# An antibody Fv against an archaeal Roadblock/LAMTOR2 domain-containing protein

Target, an archaeal Roadblock/LAMTOR2 domain-containing protein (residues unprefixed): MADFAAIESILSEIERNEGVQNCVLVSLAGSFLAGTAPKGVYVDTFASMFAVVIGSADTVAAELKEGLHSVVISTSGGKCLVVRTGRKTVLALRLPASADPGKVEAAIEKYIPRIEESL

Starting Fv (heavy chain H:, light chain L:, each numbered sequentially): VH: EVQLVESGGGLVQPGGSLRLSCAASGFTFSDYQMHWVRQATGKGLEWVSGINEGGRTKYPDSVKGRFTISRENAKNSLYLQMNSLRAGDTAVYYCARLYFDIYHGYFAMDVWGQGTTVTVSS VL: DIQMTQSPSTLSASVGDRVTITCRASQSILFYLAWYQQKPGKAPKLLIYKVNILQSGVPSRFSGSGSGTEFTLTISSLQPDDFATYYCKQGYPGYTFGQGTKVEIK

Folding the sequences together gives this model.
Amino acid sequence: MADFAAIESILSEIERNEGVQNCVLVSLAGSFLAGTAPKGVYVDTFASMFAVVIGSADTVAAELKEGLHSVVISTSGGKCLVVRTGRKTVLALRLPASADPGKVEAAIEKYIPRIEESL
Amino acid sequence: EVQLVESGGGLVQPGGSLRLSCAASGFTFSDYQMHWVRQATGKGLEWVSGINEGGRTKYPDSVKGRFTISRENAKNSLYLQMNSLRAGDTAVYYCARLYFDIYHGYFAMDVWGQGTTVTVSS
Amino acid sequence: DIQMTQSPSTLSASVGDRVTITCRASQSILFYLAWYQQKPGKAPKLLIYKVNILQSGVPSRFSGSGSGTEFTLTISSLQPDDFATYYCKQGYPGYTFGQGTKVEIK
């Protein structure tokens, strides 16, 4: 049985420790499960789009006969790092423009098993 | 075959309470958001509440604080606890499944129950 | 809150007619627009979502169009099964239904 209170605590920890502005945990059914969204967005539609993004990226990786590691979305205001967090969930992280997404991806690896165990 | 069957409607006095149920079958209930939508006689549809598969709930201002949505995944059941009922809550109450089309990025209420009638009257 | 206004409220038509129903949002809802059909005594049935995507099993005579604040449902050749009330619904943010359009036999 999923422990979303524990998951919220883990996401808060990532935000505090790893230079992440927001974490959003999303189901592959598009539902916002845990975390925070940037100011000015409607969290349910914002979160649901990361399920679409990762699904499309998985297809690209499959066509290349490779495994998907992550997706990076670069915008004029910063970056979003999107990773899978198990079979049915996706974690999206809002980063400042100065952030190195590869370093953030490496830094959050230790949190992924903890999120999965709480699912 | 996907089905939703509501129950628990009835006649109740203002200020009273009533609990609605929705029994789901034919799909993996725990994978979907579930919603309640109501319709007063001769009126349009009004969204009343939603709960996602993670247990997060939402309510419009008209029922917030009075209605509580919940789910029991082991029983494939959705509930609506309605307290402090008013004449304006008189309606047919439908449960609906919210489906996410991942290819189009859209949530849609694709399956509805038949409805259960709540009448709030002295 | 986003308000959804449909026009007309009631429409009289004959079998074979082209029927057009409009839905206007009080602010932009992007593409978060769906259409539902409801017959008396029955639950609503999803027809179209994301403006123009037909739900499985919906006949191709139904189509949707529009963007932003103005949206249209079209029935290209009205059939006896199409006499019903039609509702638009927005999903950005929350969920708000239009007041409905009743399509009646002339």
């Amino acid at each position: 049985m999923a422990d979303f209170a524990a998951i919220e605590s883990i996401l808060s920890e990532i935000e505090r420790n790893e230079g992440v502005q927001n974490c959003v945990l999303v189901s592959l059914a598009g539902s916002f499960l845990a975390g925070t969204a940037p100011k000015g967005v409607y969290v349910d539609t914002f979160a649901s789009m990361f399920a679409v993004v990762i699904g499309s990226a998985d297809t690209v990786a499959a066509e290349l006969k490779e495994g998907l590691h992550s997706v990076v979305i670069s915008t004029s205001g910063g970056k979003c790092l999107v990773v899978r967090t198990g079979r049915k969930t996706v974690l999206a992280l809002r980063l400042p423009a100065s952030a190195d997404p590869g370093k953030v991806e490496a830094a959050i690896e230790k949190y992924i098993p903890r999120i999965e165990e709480s699912l | 075959e996907v089905q939703l069957v509501e129950s628990g409607g009835g006649l109740v006095q203002p200020g009273g309470s009533l609990r609605l149920s929705c029994a789901a079958s034919g799909f993996t209930f725990s994978d979907y958001q579930m919603h309640w939508v109501r319709q007063a006689t001769g009126k349009g549809l009004e969204w009343v509440s939603g709960i996602n598969e993670g247990g997060r709930t939402k309510y419009p201002d008209s029922v917030k604080g009075r209605f509580t949505i919940s789910r029991e995944n082991a029983k494939n059941s959705l509930y609506l606890q309605m307290n402090s009922l008013r004449a304006g809550d008189t309606a047919v109450y439908y449960c609906a499944r919210l489906y996410f089309d991942i290819y189009h990025g859209y949530f849609a209420m694709d399956v509805w129950g038949q409805g259960t009638t709540v009448t709030v009257s002295s | 809150d986003i308000q959804m206004t449909q026009s007309p409220s009631t429409l009289s038509a004959s079998v074979g007619d082209r029927v057009t129903i409009t839905c206007r949002a009080s602010q932009s809802i992007l593409f978060y627009l769906a259409w539902y059909q409801q017959k008396p005594g029955k639950a609503p049935k999803l027809l179209i979502y994301k403006v123009n995507i037909l739900q499985s099993g919906v006949p191709s005579r139904f189509s949707g169009s529009g963007s932003g604040t103005e949206f249209t449902l079209t029935i290209s050749s009205l059939q006896p099964d199409d006499f019903a009330t039609y509702y638009c619904k927005q999903g950005y943010p929350g969920y708000t239904f239009g007041q409905g359009t009743k399509v009646e036999i002339k």

All structures, and all judgments of whether an edit strengthens, weakens or preserves binding, are computed rather than measured.

## CDR-H2 and the base of CDR-L3

The first variant combines H:K58R with L:G91S, and predicted affinity rises. H:Arg58 keeps the lysine's salt bridge to target Asp44, while L:Ser91, like the glycine, only grazes Thr45. These similar contacts do not explain the gain. Both edits enter the working design.

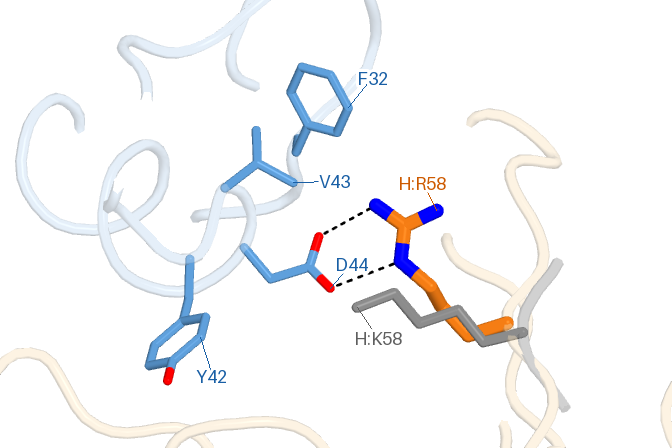
H:K58R near Phe32, Tyr42 and Asp44, with the old side chain gray, the new one orange and target residues blue. Only one of the repeated predictions is pictured each time, with dashes for its possible hydrogen bonds; some don't hold up in repeat predictions, and the text doesn't count them.

H:G54Y is expected to enhance affinity and is kept. Glycine only brushes Phe4 and Leu33, whereas tyrosine packs against Ala2, Ser27, Leu33 and Leu119 and makes a backbone-to-backbone hydrogen bond with Ala2. H:Arg56 also gains packing on Phe4. The ring probably fills a largely nonpolar space that glycine leaves empty.

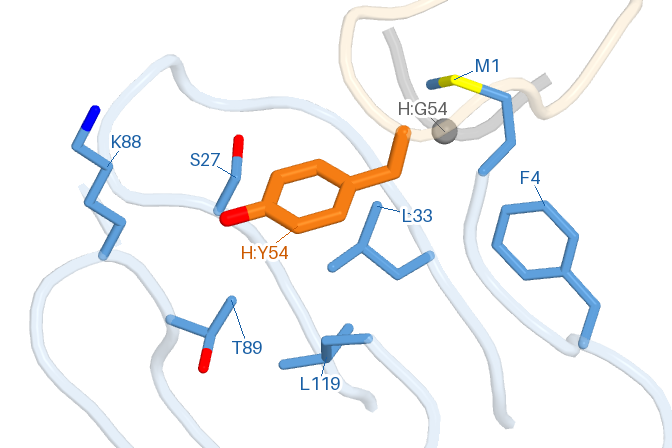
H:G54Y among Phe4, Ser27, Leu33 and Leu119.

## CDR-H3 and the surrounding loops

With H:G105Y, the Fv is predicted to bind more weakly. Tyrosine turns glycine's glancing contacts with the helix residues Met49 and Val52 into packing, but H:Ile102 loses Ala51. Added bulk may displace the loop here, so the glycine stays.

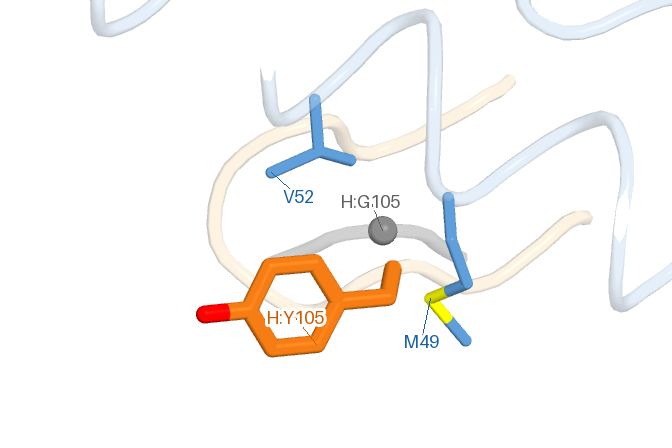
H:G105Y beside Met49 and Val52.

Pairing H:Y54Q with H:F107V makes the Fv far less likely to bind, by the model. No reliable bound arrangement emerges, so the new contacts are unknown. The edits remove both the ring against Leu33 and Leu119 and the ring against Gly30 and Ser48; either loss could matter.

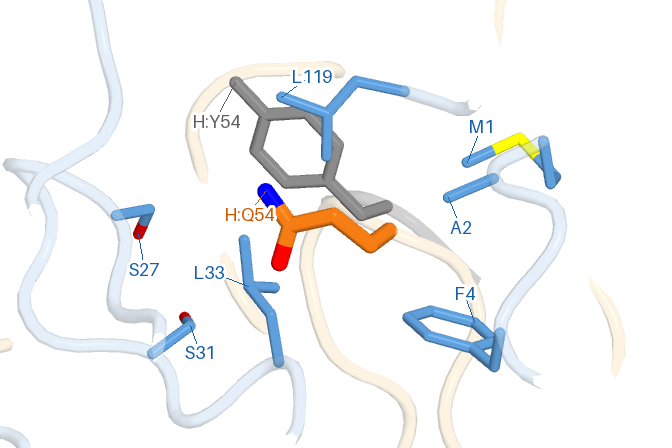
H:Y54Q near Ala2, Ser27, Leu33 and Leu119, with the variant laid onto the earlier design's pose.

Predicted affinity falls with H:F107T plus L:Y32F. Threonine makes no lasting contact in place of phenylalanine's packing on Gly30 and Ser48. L:Phe32 retains Thr45 and adds Met49, while H:Phe100 trades Val52 for Leu28 and Ala51. The missing ring is a plausible cause, though it is not isolated.

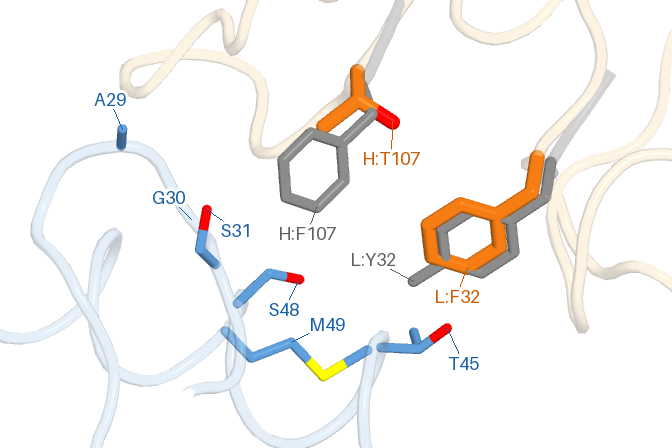
L:Y32F and H:F107T near Gly30, Thr45, Ser48 and Met49.

Together, H:D31Y and H:Y54H are expected to reduce affinity. H:Tyr31 gives up the aspartate's salt bridge to Lys88 and hardly reaches Ala29. H:His54 preserves the backbone bond to Ala2, but its smaller, more polar ring packs only on Leu33. The working design is unchanged.

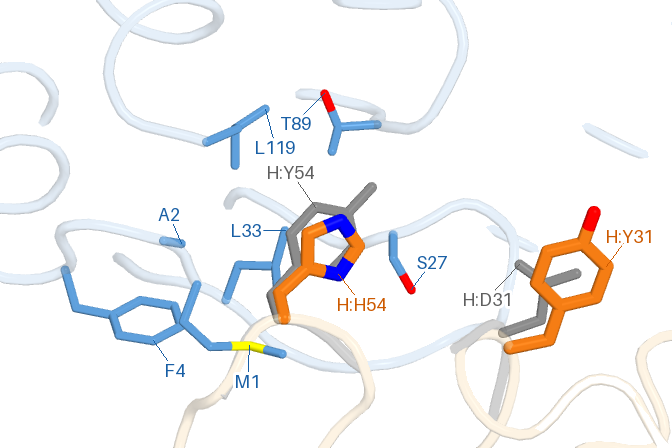
H:Y54H and H:D31Y, with Ala2, Ser27, Leu33 and Leu119.

## CDR-L3 and the heavy-chain contacts

The variant with L:P93G and L:G94P is predicted to bind more tightly. Proline's packing on Tyr42 moves from position 93 to the previously unengaged position 94. Framework residue L:Ile2 also meets Tyr42, and L:Tyr92 gains a backbone hydrogen bond to Thr45, although H:Phe107 loses Ser48. Moving the rigid proline probably reshapes the loop to suit this surface. Both edits are carried forward.

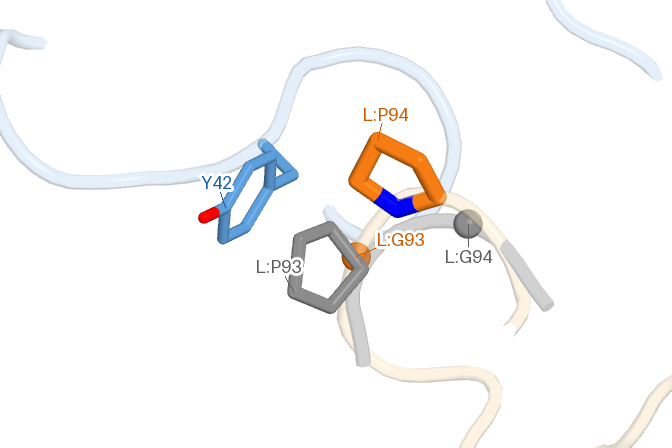
L:P93G and L:G94P beside Tyr42.

H:E53D with H:R58K lowers predicted affinity. The shorter aspartate keeps the glutamate's hydrogen bond to Ser31 but loses the one to Ser27. Lysine still pairs with Asp44, yet lacks the packing on Phe32 that arginine has in the working design. Both charges are conserved, which suggests that reach and shape matter.

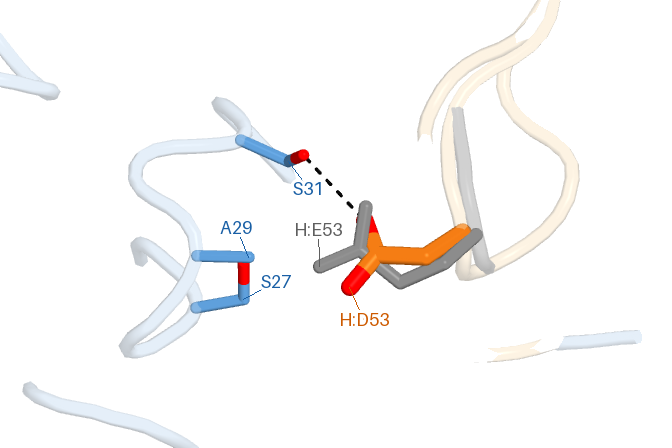
H:E53D beside Ser27, Ala29 and Ser31.

A variant carrying H:F100I and L:S91N is less likely to bind, by the model. Isoleucine retains Ala29 but loses Gly30 and Ser48, small residues that a flat ring can approach closely. L:Asn91 also lacks the backbone hydrogen bond to Thr45 that serine now makes.

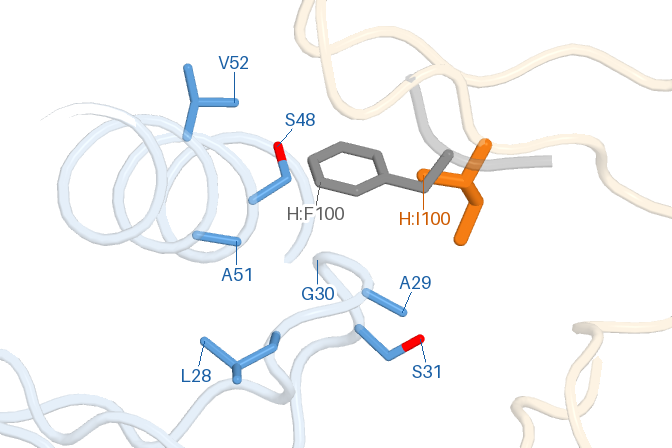
H:F100I near Ala29, Gly30 and Ser48.

Predicted affinity drops when H:Y54N accompanies H:R58N. H:Asn54 holds only Leu33, and H:Asn58 exchanges Phe32 and the Asp44 salt bridge for packing and hydrogen bonding with Tyr42. H:Arg56 loses Phe32 and its salt bridge to Glu8. New contacts, including H:Gln33 with Asp44 and H:Trp47 with Tyr42, apparently do not compensate.

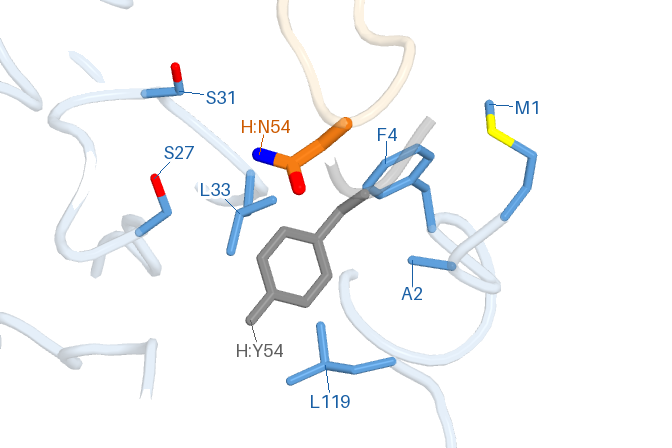
H:Y54N near Ala2, Ser27, Leu33 and Leu119.

The combination of H:Y54E and H:G105R is predicted to bind far more weakly. Glutamate retains only Leu33 from tyrosine's contacts. Arginine packs on Val52, which glycine merely skims, while Ser48 passes from H:Phe100 to H:Phe107. Each edit puts a charge against nonpolar surface, where shedding water is probably costly.

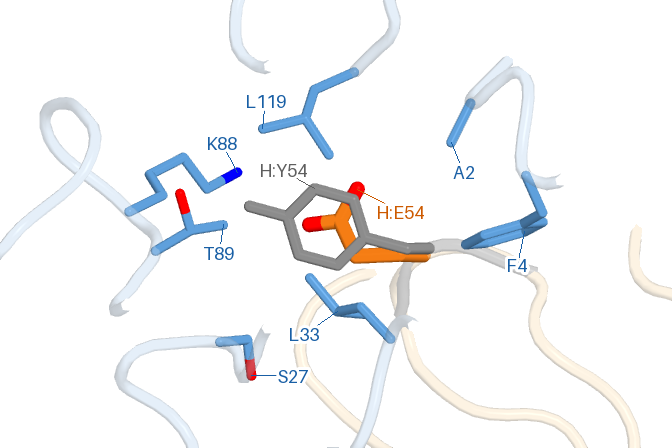
H:Y54E among Ala2, Ser27, Leu33 and Leu119.

H:N52L with L:G93N is expected to reduce affinity. Leucine packs on Ser31 and Phe32, but its side chain cannot replace asparagine's hydrogen bond to the Phe32 backbone. L:Asn93 sits more firmly on Tyr42 than glycine does, while L:Ile2 and L:Tyr92 lose that ring. A local gain can come with losses nearby.

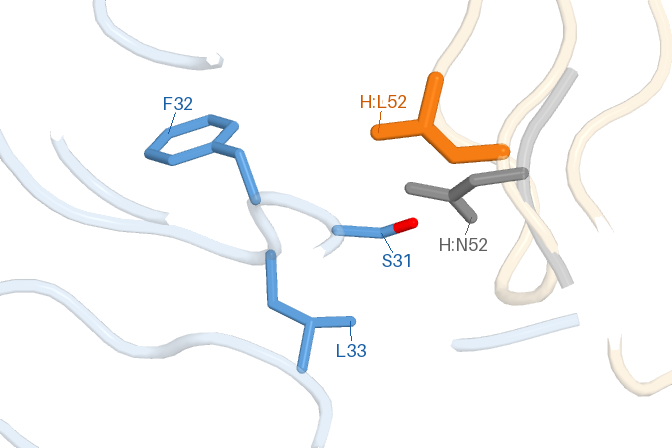
H:N52L beside Ser31, Phe32 and Leu33.

For H:E53D plus H:Y54F, predicted affinity falls. Phenylalanine reproduces tyrosine's packing and adds Thr89, but the backbone bond to Ala2 disappears. Aspartate again loses Ser27. Since H:E53D is never tried alone, the value of tyrosine's hydroxyl remains unsettled.

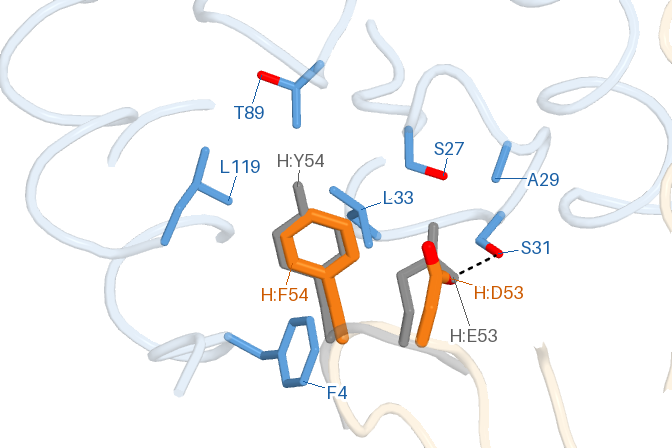
H:Y54F and H:E53D near Ser27, Ser31, Leu33, Thr89 and Leu119.

With H:G105D and L:P94L, the model finds the Fv much less likely to bind. It cannot place the complex with confidence. A charge beside Val52 or removal of the proline resting on Tyr42 could be responsible, but there are no dependable contacts to check.

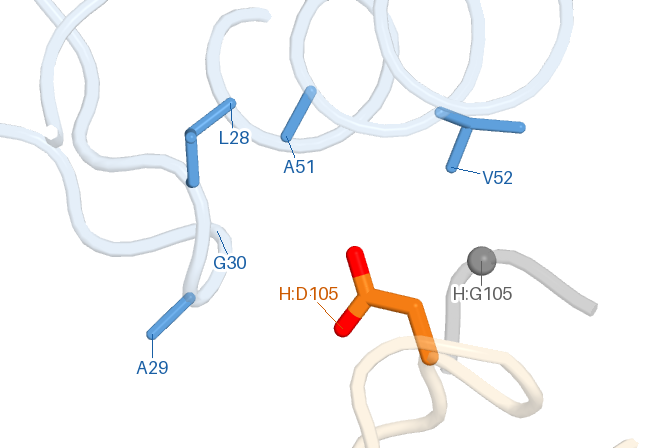
H:G105D near Ala51 and Val52, with the variant superimposed on the earlier design's pose.

## CDR-H2, CDR-L3 and CDR-H3 side chains

H:Y54K alone makes predicted affinity fall sharply. Lysine keeps Leu33 but loses Ala2, Ser27 and Leu119. This isolates the position's importance: a flexible, charged chain seems a poor substitute for a broad ring, consistent with the other polar replacements here.

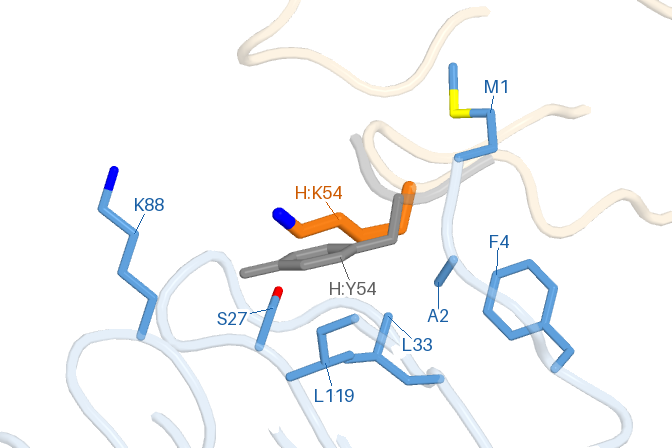
H:Y54K among Ala2, Ser27, Leu33 and Leu119.

The variant combining H:R58G and L:Y92R is predicted to bind more weakly. Glycine abandons both Asp44 and Phe32. L:Arg92 retains Tyr42 and the backbone bond to Thr45, but loses tyrosine's packing on Thr45. A new hydrogen bond from L:Gln27 to Tyr42 appears insufficient to offset this.

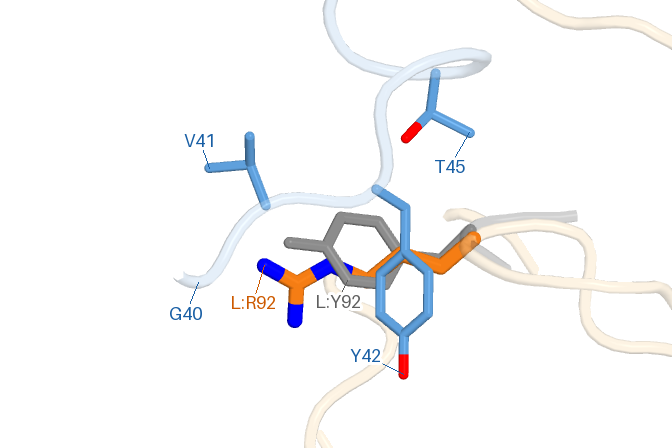
L:Y92R beside Tyr42 and Thr45.

H:F100K is expected to reduce affinity. Lysine keeps Ala29 and gains a hydrogen bond to Ser31 but, like isoleucine, loses Gly30 and Ser48. The ring's packing is probably worth more than the added polar contact.

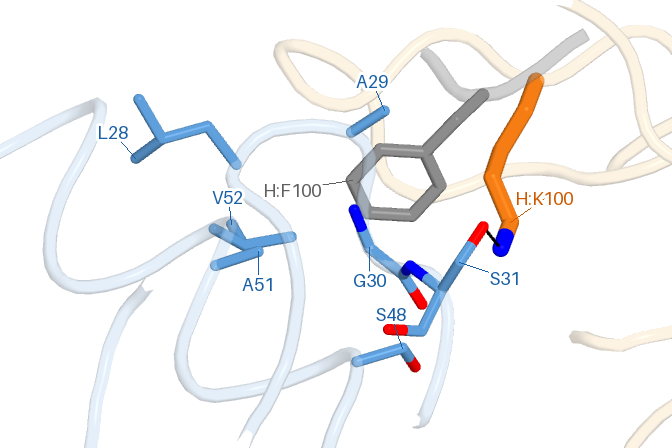
H:F100K near Ala29, Gly30, Ser31 and Ser48.

## The whole interface

The best design carries H:G54Y, H:K58R, L:G91S, L:P93G and L:G94P. Its modelled interface is confident, and it is predicted to bind far more tightly than the starting Fv.

Final sequence: VH: EVQLVESGGGLVQPGGSLRLSCAASGFTFSDYQMHWVRQATGKGLEWVSGINEYGRTRYPDSVKGRFTISRENAKNSLYLQMNSLRAGDTAVYYCARLYFDIYHGYFAMDVWGQGTTVTVSS VL: DIQMTQSPSTLSASVGDRVTITCRASQSILFYLAWYQQKPGKAPKLLIYKVNILQSGVPSRFSGSGSGTEFTLTISSLQPDDFATYYCKQSYGPYTFGQGTKVEIK

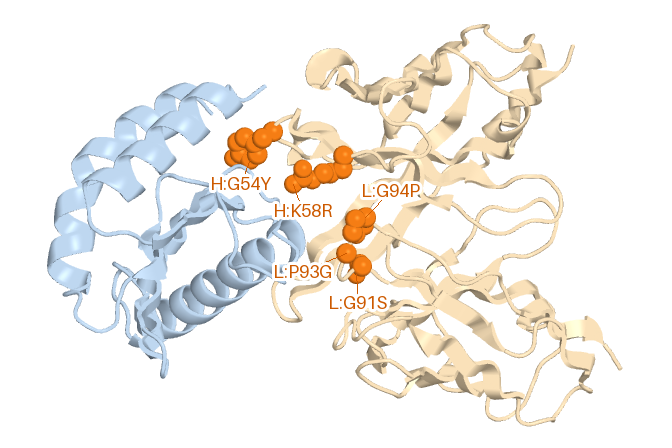
The final complex, with the target pale blue, the binder pale orange and side chains that differ from the start as orange spheres.

The predictions favor aromatic side chains at H:54, where tyrosine covers Ala2, Ser27, Leu33 and Leu119, and at H:100, where phenylalanine covers Ala29, Gly30 and Ser48. Both preferences rest on single edits, as does that for glycine over tyrosine at H:105.

Paired edits give less certain support to H:Phe107 against Gly30 and to polar groups with the appropriate reach: H:Asn52 for the Phe32 backbone, H:Glu53 for Ser27 and Ser31, and H:Arg58 for Asp44. H:Gln33 and H:Arg56, never edited, add a hydrogen bond to Ser31 and a salt bridge to Glu8, respectively. Around Tyr42 and Thr45, the model favors L:Ser91 and L:Tyr92 followed by glycine and then proline.

The predictions argue against small or charged residues at H:54, loss of the CDR-H3 phenylalanines, shortening the polar side chains of CDR-H2, and bulk or charge at H:105.